# Reshaping a minibinder against an acyl carrier protein

The starting design was a 94-residue minibinder that laid a β-sheet against the acyl carrier protein of Pseudoxanthomonas. All structures and binding effects described here were predicted by computer, not measured.

Target sequence: MNEKDRILDRLRTMLQERFDADPNQVTEETKLSQLGVDSILMADMMIDIESDLDFTFKTLDLPKNPSVGDVVRLIQESMQPAG

Starting binder: QDLADAIEEMIAEARKSDRPLQPMSEEVEVGGKPRELRAIFVNEDGSLMLASFVLRDKDKRRLARFSLRVDGDGTRITVEVDDDGRVSVRIEPN

Predicted complex (target, then binder):
Amino acid sequence: MNEKDRILDRLRTMLQERFDADPNQVTEETKLSQLGVDSILMADMMIDIESDLDFTFKTLDLPKNPSVGDVVRLIQESMQPAG
Amino acid sequence: QDLADAIEEMIAEARKSDRPLQPMSEEVEVGGKPRELRAIFVNEDGSLMLASFVLRDKDKRRLARFSLRVDGDGTRITVEVDDDGRVSVRIEPN
């Protein structure tokens, strides 16, 4: 399983545990607001993602009304080694 | 530097930006050992509202997880570390 799929699966698990989201219905296109995630809950989730996946976000530059895929992209970008 | 001082320093730094989510990290001393205080601050409509925190040891083990409402009138922060190294943080309005 590649890095992107691993990240997405971990997010599905976290969203299921915290927000009762059906992991079979969560795709990269799913909006976090559709799952009941507001900005406060987003901060809680993002800080826990760092611990779960053992990385730190370089930035949290997300679009308005971010999708699950937007979060995956930020995680992937933050895990890239510095050149 | 203790945990409360580090939190106040982070709040002061976070006020310099209006980014909706702002991550920060600081080294703090808790229980006589260096720990990492990691935070994400929430800014809403130009007002700093809340921060979520995790305190970790050098082995990345989570010692405490807590949140702070930043825009309140004074805040009392109580930190306890037991003999097992467990950390509890209590946040109260004045």

The sheet covered a helical stretch of the target and a neighboring loop. Binder L21, P23, I40, V42, L50 and V54 met a hydrophobic patch formed by target I40, A43, M46, I47 and L60. Around it, binder R19, R38 and R65 made salt bridges to target D61, E50 and the D44/D48 pair, respectively.

Each variant was built on the best design so far, called the reference, and compared with it. Replacements always refer to the binder.

## I40→V + V54→R

Binder I40, on strand 2, lay against target A43, M46, I47 and L60, while V54, on strand 3, touched target I47. Relative to the starting design, predicted binding improved, and this variant became the reference.

The shorter valine lost target M46. The arginine kept contact with target I47, hydrogen-bonded to its backbone and to S51, and formed a salt bridge with E50. These polar links may have outweighed the lost packing.

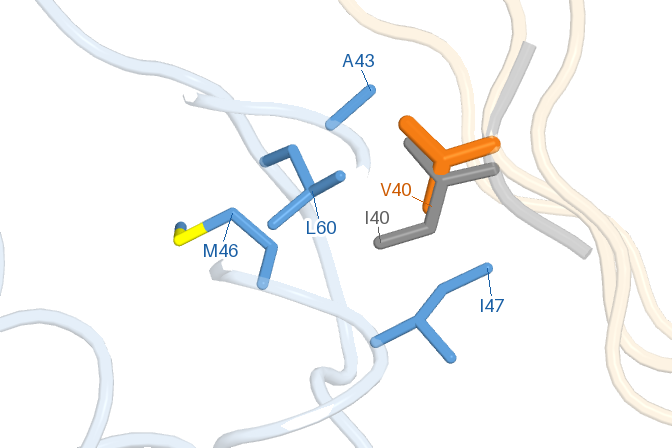
I40→V beside target A43, M46, I47 and L60, with the old side chain gray, the new one orange and target residues blue. Dashes in these pictures mark polar contacts in a single prediction; the text counts only contacts that most of the models share.

## A39→G + R54→Y

Binder A39 only grazed target I47, while R54 engaged target I47, E50 and S51. The variant showed a predicted loss of affinity and was dropped.

Tyrosine still touched target I47, but offered E50 a hydrogen bond in place of a salt bridge and lost S51. Glycine may also have loosened strand 2, since it tends to destabilize sheets.

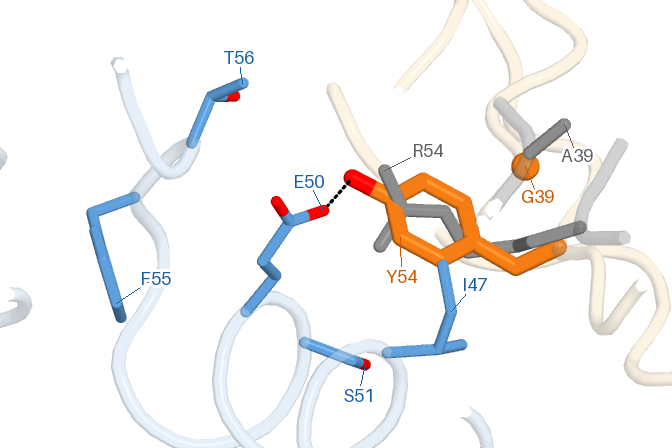
R54→Y and A39→G with target I47, E50, S51, F55 and T56.

## V42→I + R65→I

Binder V42 rested on target S39. R65, on strand 4, paired with target D44 and D48 and touched I47. With these replacements, recognition of the target was expected to deteriorate, so the reference stayed.

Binder I42 additionally reached target I40 and A43, but I65 made no lasting contact. Binder R54 left target E50 and S51 for D44 and D48. Removing a positive charge beside those aspartates probably cost more than the added packing returned.

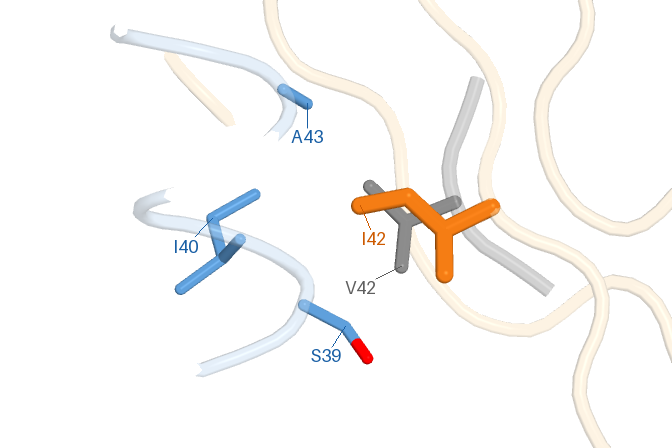
V42→I with target S39, I40 and A43.

## R19→L + P23→K + R54→A

Binder R19 paired with target D61, P23 sat against target T59 and L60, and R54 linked to target I47, E50 and S51. Against the reference, computed binding fell sharply, and the variant was discarded.

No reliable bound arrangement emerged, so there were no new contacts to interpret, and the loss could not be assigned to one replacement.

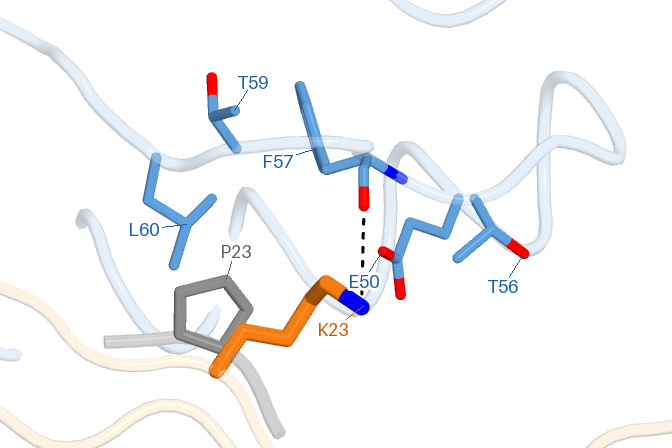
P23→K with target E50, T56, F57, T59 and L60.

## L50→Y + I77→V + G85→L

Binder L50, on strand 3, touched target I40, whereas I77 and G85 had no stable target contacts. The result was a predicted affinity gain, and all three replacements were carried forward.

Tyrosine stayed on target I40. Binder R38 gained contact with target I47, and R54 switched from target E50 and S51 to D44 and D48. V77 and L85 made no lasting contact but may have helped the fold, as leucine suits a strand better than glycine does.

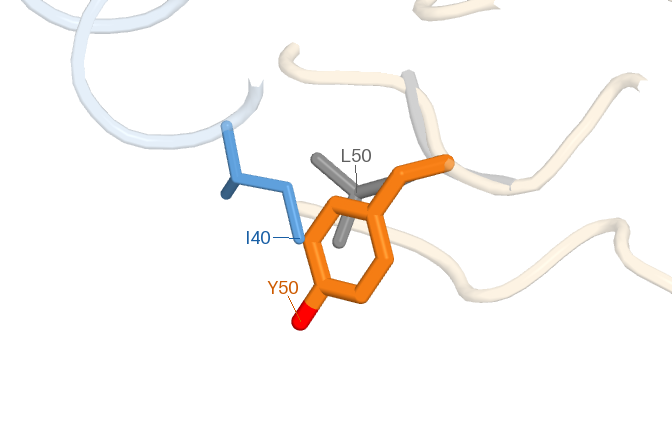
L50→Y next to target I40.

## R38→L + R65→E

Binder R38 lay on target I47 and paired with E50, while R65 sat near the target's similarly charged R18. Once both were replaced, modelled recognition deteriorated greatly, and neither change was kept.

Leucine preserved the contact with target I47 but could not form the salt bridge. Glutamate placed a negative charge near target D48. Trading two arginines for a neutral and an acidic side chain probably suited this acidic surface poorly.

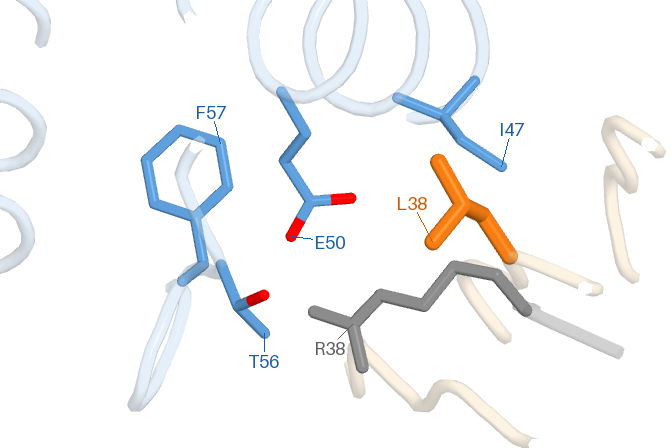
R38→L with target I47, E50, T56 and F57.

## V42→W + K60→M

Binder V42 touched target S39, and the loop residue K60 brushed target D54 and T56. Predicted binding was much weaker than for the reference, which remained in place.

Tryptophan reached target S39 and M42, while methionine found no steady partner. Binder L21 shifted from target A43 to M42, and binder R54 lost its salt bridges to target D44 and D48. The bulky ring may have displaced the sheet.

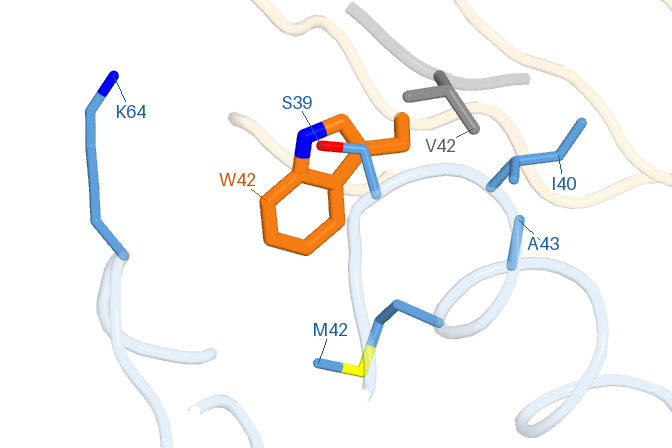
V42→W with target S39, I40, M42, A43 and K64.

## R19→F + M49→E

Binder R19 formed a salt bridge with target D61, and M49 barely reached target I40. Predicted affinity came out about level, leaving the reference unchanged.

Neither new side chain held a target contact. The bridge to target D61 therefore seemed dispensable, perhaps because exposed ion pairs compete with water.

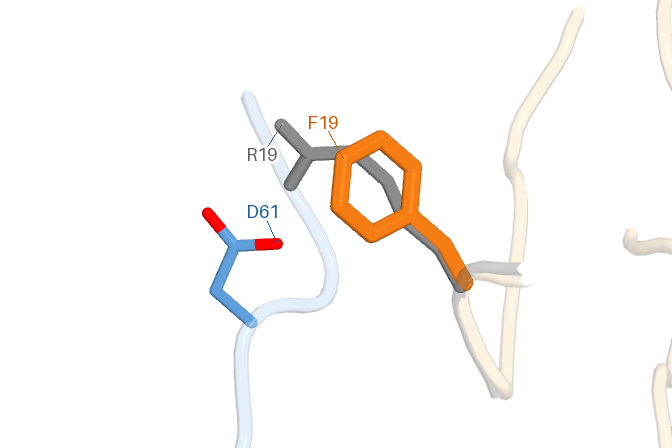
R19→F near target D61.

## V40→I + R54→A

Binder V40 touched target A43, I47 and L60. R54 lay on target I47 and paired with D44 and D48. With this pair of replacements, recognition was predicted to improve, giving a new reference.

The restored isoleucine regained target M46, and alanine kept contact with target I47. Binder R38, Y50 and S52 picked up target T56, D44 and A43, respectively. Fuller packing apparently made up for the lost salt bridges. R54→A had also appeared in a much poorer variant, so its value may depend on the accompanying changes.

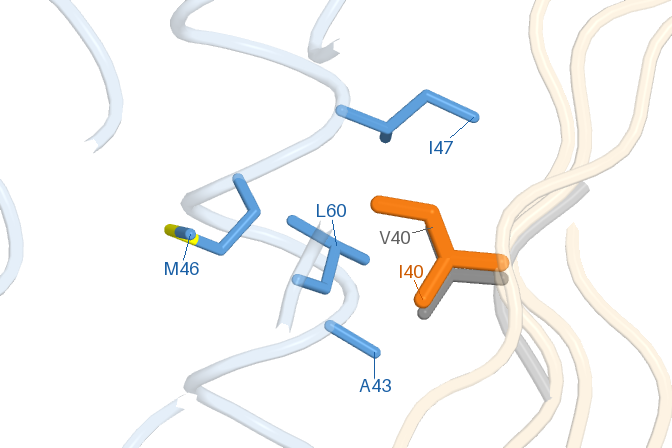
V40→I with target A43, M46, I47 and L60.

## A39→G + I40→M + R62→F

Binder A39 skimmed target I47, I40 filled the hydrophobic patch, and R62 paired with target D48 while touching S51. Compared with the reference, computed binding declined, and the variant was set aside.

Methionine reached the same target residues as isoleucine, but phenylalanine lost the salt bridge and hardly met target S51. The missing charge could explain the decline, as could the added flexibility of glycine and methionine.

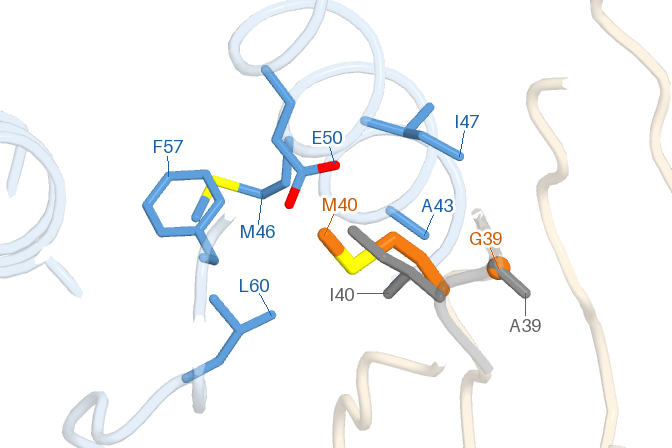
I40→M and A39→G with target A43, M46, I47, E50, F57 and L60.

## S25→T + M49→I + K60→G

Binder S25 had no steady target contact, M49 just reached target I40, and K60 leaned on target D54 and F55. The variant registered a gain in predicted affinity and took over as the reference.

Isoleucine now sat firmly against target I40, while T25 and G60 held no target contacts. The added packing may have helped, as may two β-branched residues in strands and a glycine in a loop, but their contributions could not be separated.

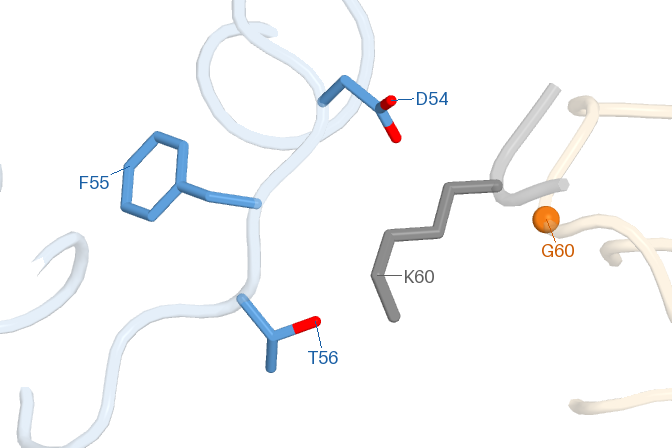
K60→G with target D54, F55 and T56.

## A39→N + Y50→E + R69→H

Binder A39 lightly touched target I47, Y50 lay on target I40 and D44 and hydrogen-bonded to the latter, and R69 had no steady partner. After these replacements, recognition was expected to be far poorer, and the reference stood.

Glutamate kept target I40 but lost D44, plausibly through charge repulsion. Binder R38 and R65 slipped off target I47, and binder I49 off target I40. N39 and H69 added no contacts.

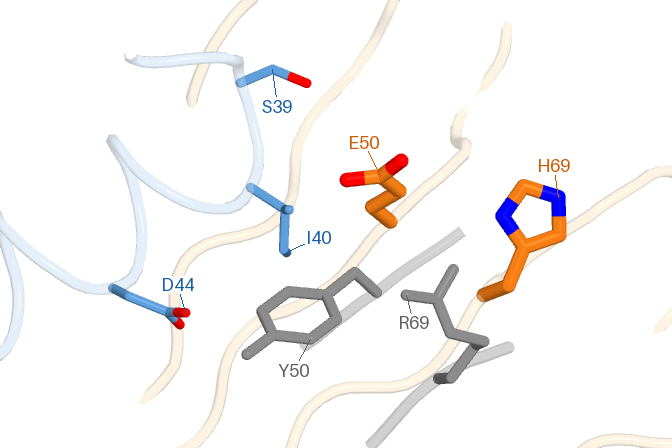
Y50→E and R69→H with target S39, I40 and D44.

## Y50→K + A54→V + R69→L

Binder Y50 spanned target I40 and D44, A54 touched target I47, and R69 made no lasting contact. Relative to the reference, modelled binding dropped steeply, so the variant was not kept.

Lysine formed a salt bridge with target D44 and hydrogen-bonded to the backbone of target I40. Valine stayed on target I47, and L69 found no partner. However, binder R56 and R62 lost their bridges to target E50 and D48. Complementary charge at position 50 may be a poor substitute for the ring, though the other replacements could share the blame.

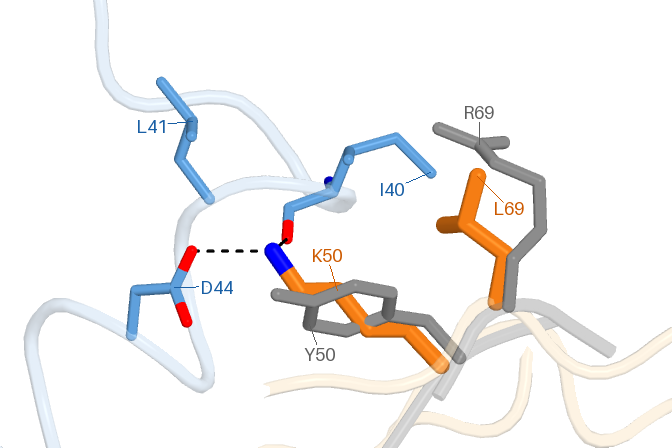
Y50→K and R69→L with target I40, L41 and D44.

## R19→K + I49→Y + S52→I

Binder R19 barely met target D61, I49 rested on target I40, and S52 touched target A43 and hydrogen-bonded to D44. Predicted affinity was roughly at parity, and the reference was retained.

Lysine paired with target D61, tyrosine added a hydrogen bond to target S39, and binder I52 lay against target A43 and I47. Target D44, though, lost its bonds to binder positions 52 and 65. Gains and losses may have cancelled.

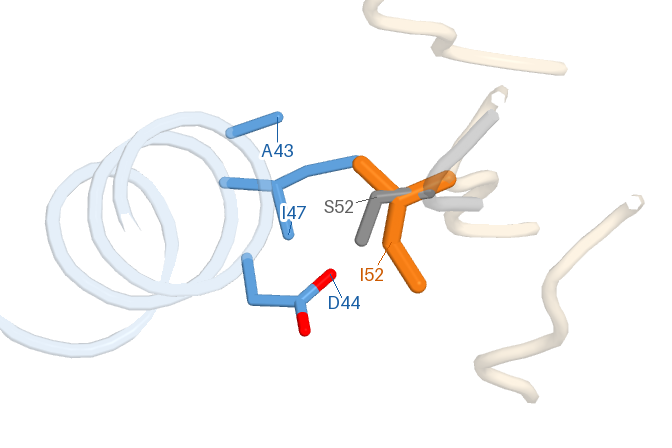
S52→I with target A43, D44 and I47.

## I40→S + R56→K

Binder I40 contacted target A43, M46, I47 and L60, and R56 paired with target E50. With both replaced, computed recognition worsened greatly, and the variant was dropped.

Serine lost target M46 and L60, and lysine only brushed target E50 and S51. Binder R38 and A54 also came off target I47. A small polar residue probably left the hydrophobic patch underfilled, compounding the lost salt bridge.

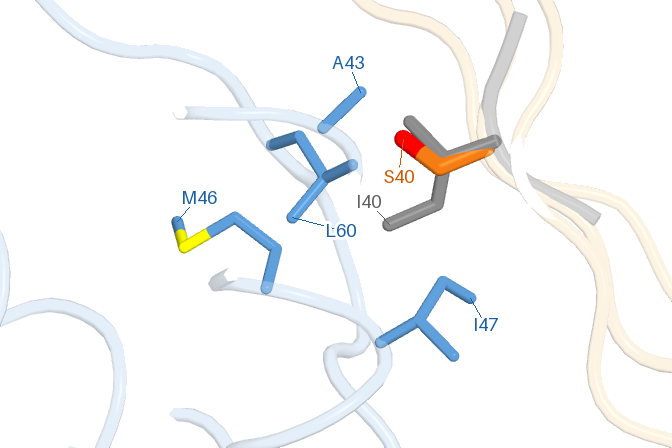
I40→S with target A43, M46, I47 and L60.

## A39→I + E44→A

Binder A39 and E44, both on strand 2, had only glancing contact with target I47 and S39, respectively. Predicted binding fell far below that of the reference, which stayed.

Binder I39 still just grazed target I47, and A44 had no steady contact. These small interface changes did not explain so large a loss.

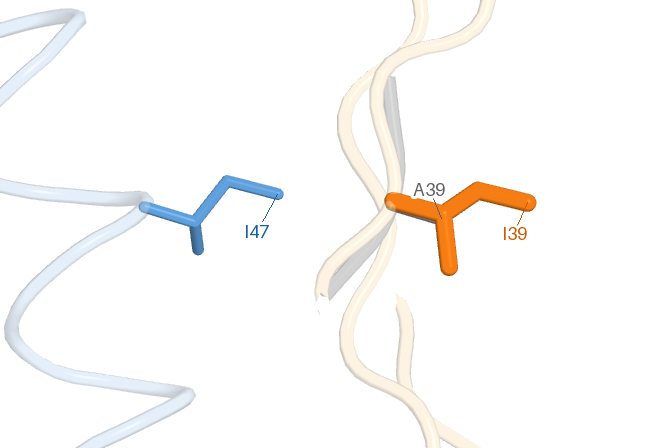
A39→I near target I47.

## The final design

The best design was the reference established by S25→T + M49→I + K60→G. It ranked far above the start in predicted binding, with a confidently modelled interface. Its net changes were S25→T + M49→I + L50→Y + V54→A + K60→G + I77→V + G85→L.

Final binder: QDLADAIEEMIAEARKSDRPLQPMTEEVEVGGKPRELRAIFVNEDGSLIYASFALRDKDGRRLARFSLRVDGDGTRVTVEVDDDLRVSVRIEPN

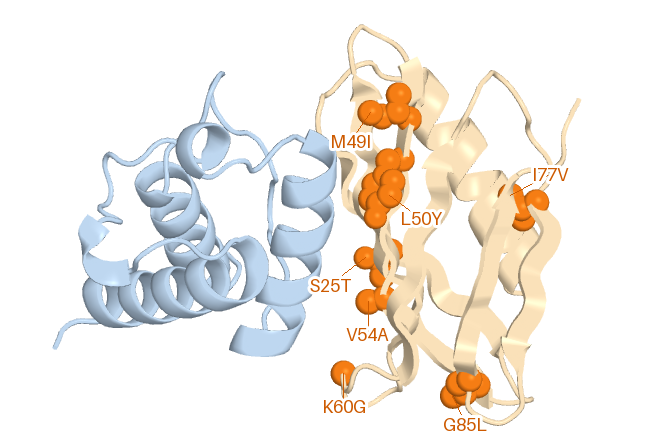
The final complex, with the target pale blue, the binder pale orange and side chains that differ from the start as orange spheres.

## What this target wants

The predictions favored a hydrophobic center ringed by positive charge, although every variant combined replacements, so individual preferences remain inferences.

At the center, binder position 40 suited a branched hydrophobic residue, with isoleucine covering target A43, M46, I47 and L60. Binder L21 and P23 also covered target L60. The best design placed I49 and Y50 against target I40, used Y50 and S52 to hydrogen-bond to target D44, and kept compact side chains at binder positions 42 and 54.

At the rim, the predictions favored binder R38 and R56 facing target E50, R62 facing target D48, and R65 facing target D44 and D48. The salt bridges from binder positions 19 and 54 appeared optional.

The predictions argued against serine at binder position 40, tryptophan at 42, either charge at 50, and removing the arginines at 38, 56, 62 or 65. Every variant that replaced binder A39 also fared worse, so alanine was the safer choice there despite its slight contact with the target.